# Designing a minibinder for a flavodoxin-like protein

The target is a flavodoxin-like domain-containing protein from Bacillota.

Target sequence: MKTLIVYFSWSNNTKNLVEEINKKLHYDVIRIEKEHPYSSDYNQCAYVEAKEEVEKHIHPQIKELKVDVNNYDRILLFFPIWWYTFPMPVGTFIEQIKNYQGQVALFENSYTNDVQYVKNSIEDFKSIAPSIKVENGLFNKTVEDHIKFITDKKY

Starting binder: MKNLSEEEKRKRREEAAKEFASAKEKLKRHLKRNGIEYTEKTEKNLAIMREIYLDYSENGETPDNPLD

All structures and binding effects here come from computer predictions, not from measurements.

## The binder's tail

Problem: The starting binder is the first template. What does N65Y/P66N, in its C-terminal loop or tail, do?

Solution: Computed binding is about the same, and the template stays. Binder N65 hydrogen-bonds to target W83, S110 and T112, while binder P66 rests against target Y47 and W83. Their replacements only graze the target around W83 and Y84. The contacts do not explain why losing so much costs so little.

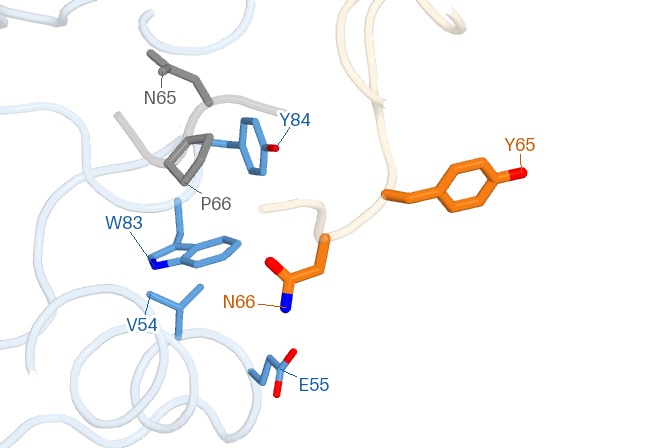
N65Y/P66N near target W83 and Y84, with the old binder overlaid on the new pose, old side chains in gray, new ones in orange and target residues in blue. Dashes in these pictures mark polar contacts in a single prediction; the text follows the consensus of the predictions, so the two can differ.

## The first helix

Problem: How does the binder respond to A23Y/L31P, both in helix 1?

Solution: Predicted affinity is lower, and the pair is dropped. In the template, A23 lies against target Y111 and L31 against target Y42, but the variant cannot be placed reliably. Tyrosine may crowd a space that suits alanine, and proline may disrupt the helix. Either mutation could be responsible.

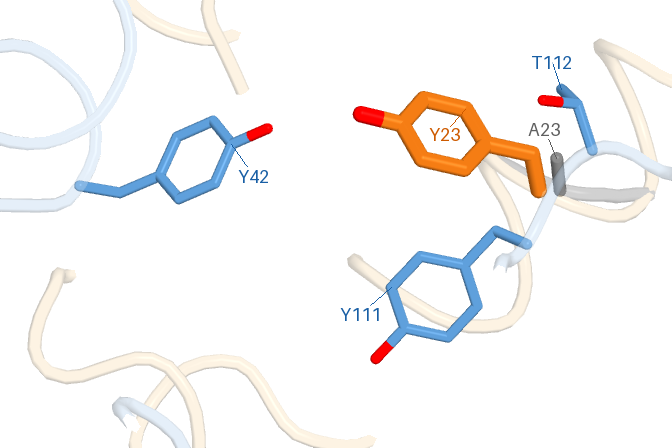
A23Y near target Y42, Y111 and T112, with the variant overlaid on the template's pose.

Problem: What follows from H30D, in the same helix?

Solution: Computed binding goes up, and this variant becomes the template. The histidine hydrogen-bonds to target S11, whereas the aspartate touches and hydrogen-bonds to target N13 and Y111. A carboxylate is a good acceptor for amide and hydroxyl groups. That match plausibly outweighs the loss of the histidine's bonds and of one between binder N34 and target N12.

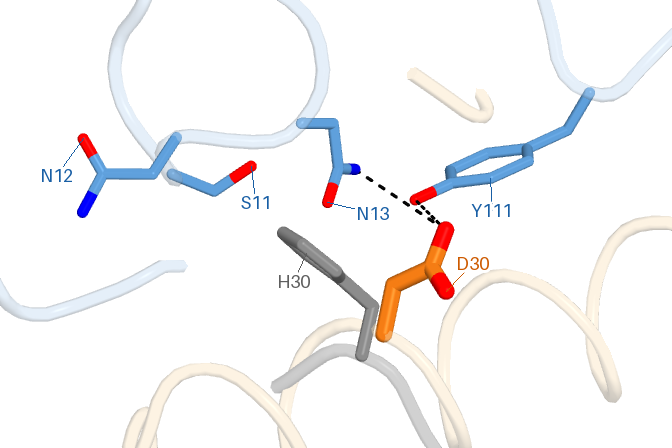
H30D with target S11, N12, N13 and Y111.

Problem: One position along, what is the effect of L31F?

Solution: Predicted affinity is higher, so F31 joins the template. Both leucine and phenylalanine sit against target Y42, and the ring probably offers the tyrosine a broader surface. Elsewhere, binder L27 loses its contact with that tyrosine, and binder D64 gains a hydrogen bond to target Y84.

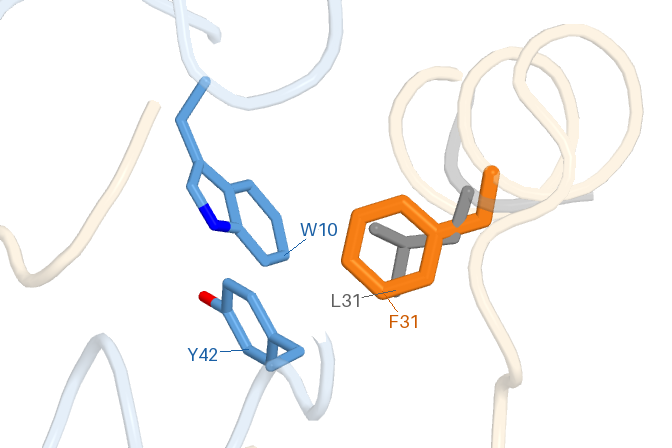
L31F beside target W10 and Y42.

## The second helix and the surrounding interface

Problem: What happens with M49Q/D68G, which alters helix 2 and the tip of the tail?

Solution: Computed binding holds roughly level, and neither mutation is kept. Binder M49 nestles against target Y47 and W83, which the more polar glutamine only brushes. Binder D68 has little contact here, while glycine forms a backbone hydrogen bond with target Y111. A loss and a gain may cancel, or both may be unimportant.

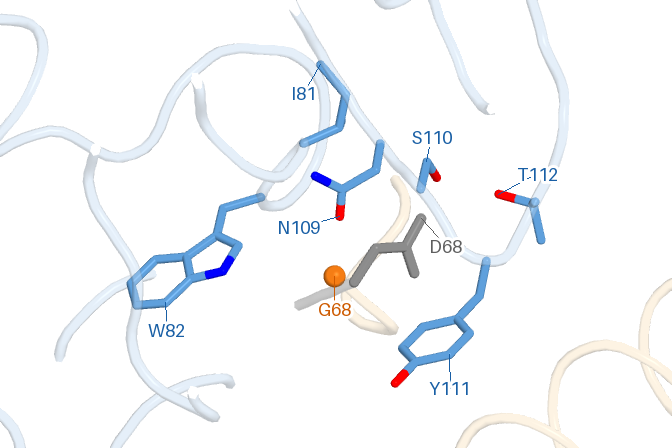
D68G among target I81, W82 and N109 to T112.

Problem: Where does I36W/N45H lead, with one mutation in the loop between the helices and one in helix 2?

Solution: Computed binding goes down sharply, and the template is retained. Binder I36 fits against target W10 and S11, and binder N45 hydrogen-bonds to target N43 while touching target Y47. The variant has no dependable bound arrangement. Both replacements are bulkier and might not fit, though their effects cannot be separated.

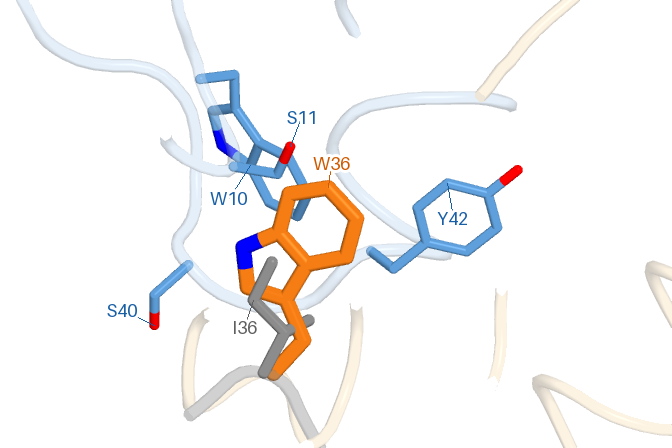
I36W near target W10, S11 and Y42, with the variant superimposed on the template's pose.

Problem: How does L27F/M49L, with one mutation in each helix, compare with the template?

Solution: Its predicted affinity is far lower, so it is set aside. Binder F27 keeps the leucine's contact with target Y111 and also reaches target Y42. Binder L49 only skims target Y47, where methionine meets both Y47 and W83. Crowding beside binder F31 or the shorter reach of L49 could account for the drop.

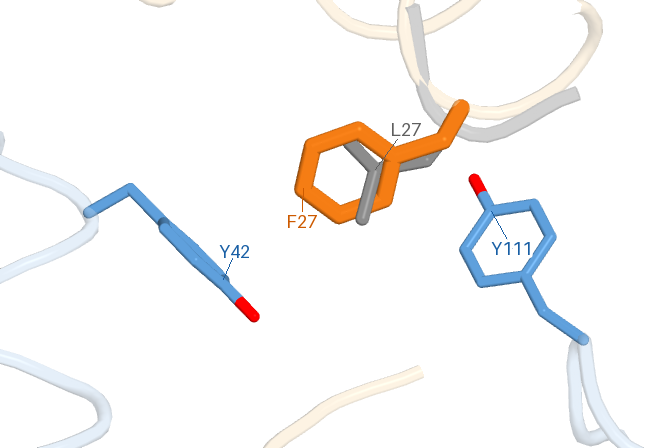
L27F with target Y42 and Y111.

## The tail and the target's aromatic residues

Problem: What does L67F do near the end of the tail?

Solution: Predicted affinity hardly moves, and leucine stays. Binder L67 contacts target Y42, C45, A46 and W82. Phenylalanine lies instead against target Y111 and T112, and its backbone hydrogen-bonds to target Y42. One set of contacts appears to substitute for the other.

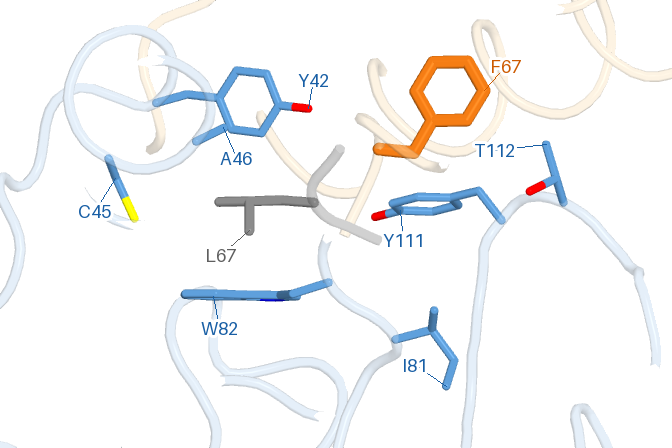
L67F among target Y42, A46, W82, Y111 and T112.

Problem: And what about L67P at the same position?

Solution: Computed binding goes down steeply, and the variant is not adopted. No trustworthy pose emerges to compare with the leucine's fit around target A46 and W82. Proline shortens the side chain's reach and restricts the backbone, which the tail of this particular template may not accommodate.

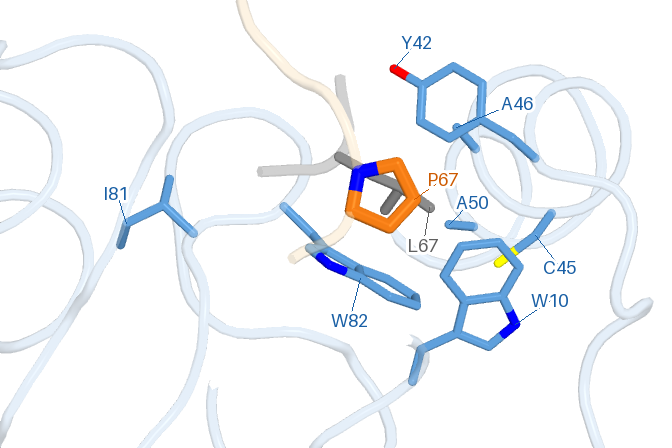
L67P with target Y42, C45, A46 and W82.

Problem: What comes of D64P, a little earlier in the tail?

Solution: Predicted affinity is higher, and P64 enters the template. The aspartate touches and hydrogen-bonds to target Y84, while proline gives up that bond and lies against both W83 and Y84. Neighbouring binder N65 gains contacts with target I81, W83 and T112, although binder T39 loses its bond to target N43. Proline often sits well on aromatic rings, and it may also hold the tail in a suitable shape.

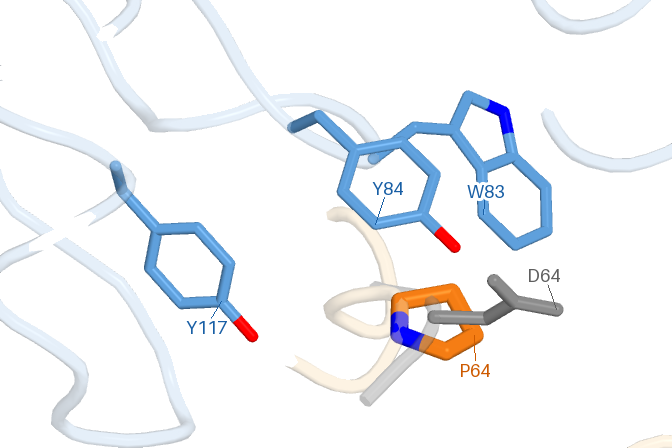
D64P beside target W83, Y84 and Y117.

Problem: How does this template respond to Y53F/L67P, in helix 2 and the tail?

Solution: Computed binding goes up, and both mutations are carried forward. Binder F53 touches target T112 just as tyrosine does. Binder P67 keeps the leucine's contacts with target A46, W82 and W83, and its backbone bond to target Y42. Binder T39 regains its bond to target N43, and binder D68 trades a bond to target W82 for one to N13.

The same L67P is very costly in the earlier template, so context matters. Binder P64 may prepare the tail for another proline, but no variant separates that possibility from an effect of Y53F.

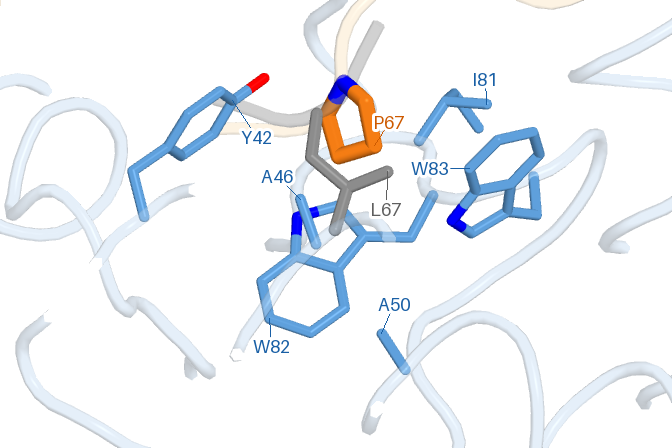
L67P among target Y42, A46, W82 and W83.

Problem: With those mutations in place, what does P64L do?

Solution: Predicted affinity is much lower, and the template keeps proline. Leucine still touches target W83 and Y84, so the contacts alone do not explain the result. Since proline outperforms both aspartate and leucine here, its constraint on the backbone is the likelier advantage.

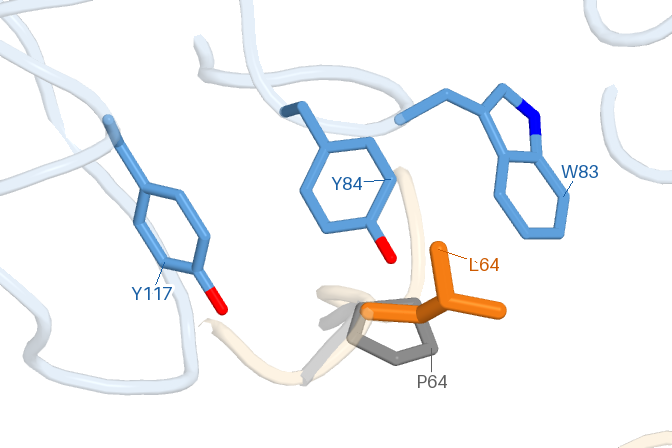
P64L next to target W83, Y84 and Y117.

Problem: What is the result of D68S at the binder's C-terminus?

Solution: Computed binding is essentially unchanged, and aspartate remains. Binder D68 hydrogen-bonds to target S11 through its backbone and to target N13 through its side chain. Serine retains only the contact with target Y111. These bonds may add little overall, perhaps because water can replace them at a chain end.

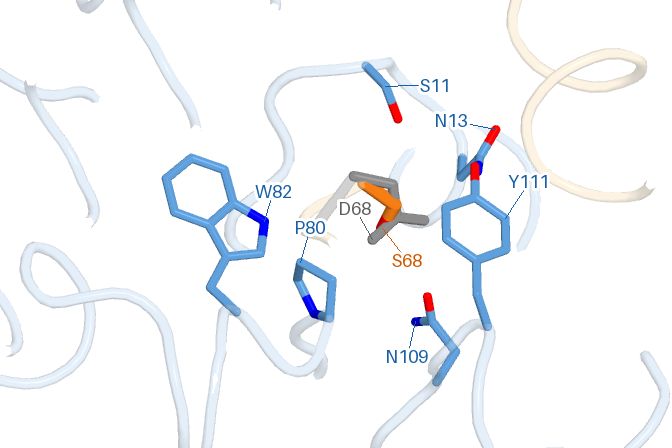
D68S with target S11, N13, W82 and Y111.

## Charged positions on the helices

Problem: How does E19D, in helix 1, affect the binder?

Solution: Predicted affinity is similar, and the template is unchanged. Binder E19 touches target T112 and hydrogen-bonds to the backbone of target N113. Aspartate has the same charge but is one carbon shorter and makes no lasting contact, suggesting that this interaction contributes little.

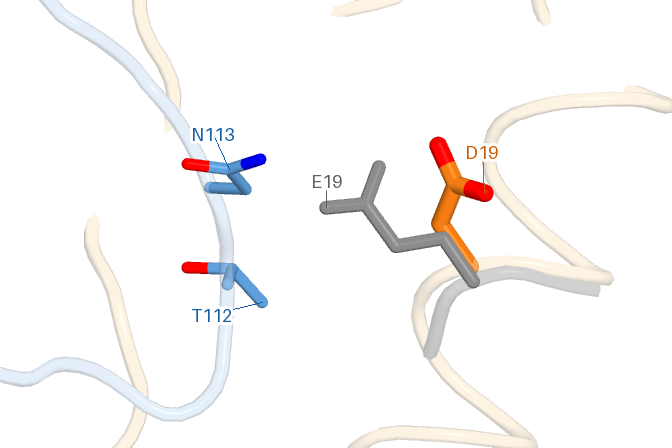
E19D near target T112 and N113.

Problem: What does K41L do near the start of helix 2?

Solution: Computed binding stays about level, and lysine is retained. Both side chains lean against target N43. The contact probably relies on their hydrocarbon portions, with little need for a positive charge.

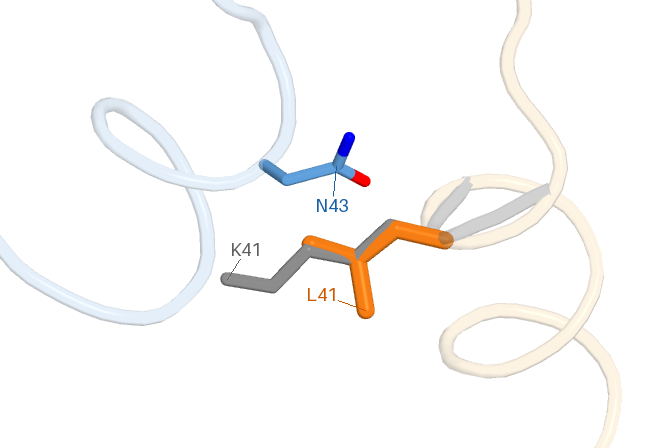
K41L beside target N43.

## The tail beside target W82

Problem: What is the consequence of P67K in the tail?

Solution: Predicted affinity is lower, so proline stays. Lysine keeps the backbone bond to target Y42 and touches target W10, Y42, C45, A46 and W82, but no longer W83. Binder D68 also loses its bond to target N13. A charge in these largely nonpolar surroundings, or a looser backbone, may cost more than the wider reach returns.

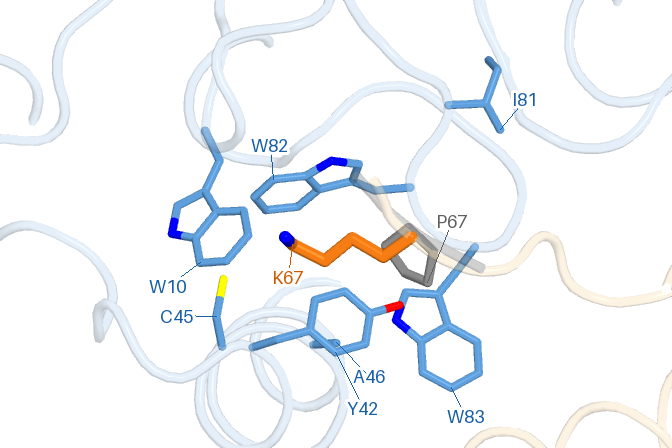
P67K among target W10, Y42, C45, A46, W82 and W83.

## The whole interface

The best design overall carries H30D/L31F/Y53F/D64P/L67P. Its predicted affinity is far higher than the starting binder's, and its interface is modelled with confidence.

Final sequence: MKNLSEEEKRKRREEAAKEFASAKEKLKRDFKRNGIEYTEKTEKNLAIMREIFLDYSENGETPPNPPD

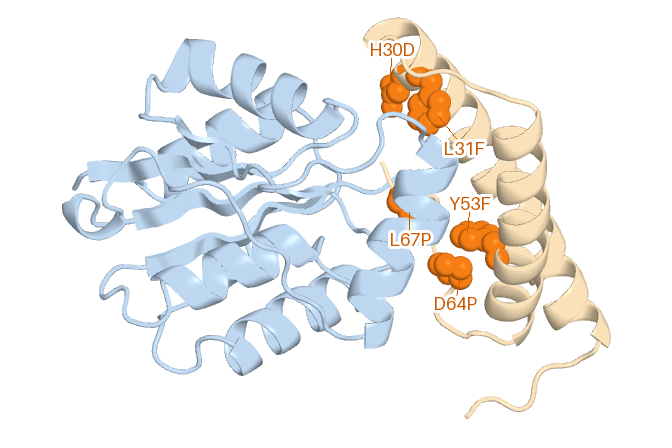
The whole final complex, with the target in pale blue, the binder in pale orange and side chains that differ from the start as orange spheres.

The predictions favor a binder that covers the target's aromatic residues with two helices and a shaped tail. In helix 1, the clearest preferences are aspartate at 30, hydrogen-bonding to target N13 and Y111, and phenylalanine at 31, against target Y42. Binder A23, K26 and L27 also rest on target Y111.

Further along, the favored design places its nonpolar I36 against target W10, its small polar T39, T42 and N45 around target N43, and its flexible M49 against target Y47 and W83. Binder F53 meets target T112. These roles rest on modelled contacts, since none of these positions is varied alone.

In the tail, the predictions favor proline at 64, against target W83 and Y84. Binder position 67 suits a nonpolar residue, with proline succeeding only in the company of P64 and F53. Binder positions 19, 41, 65, 66 and 68 tolerate the replacements tried.

The predictions argue against leucine at 64, lysine at 67, and proline at 67 without its companions. They also disfavor A23Y/L31P, I36W/N45H and L27F/M49L as pairs, each of which adds a bulky ring where a smaller side chain already meets the target.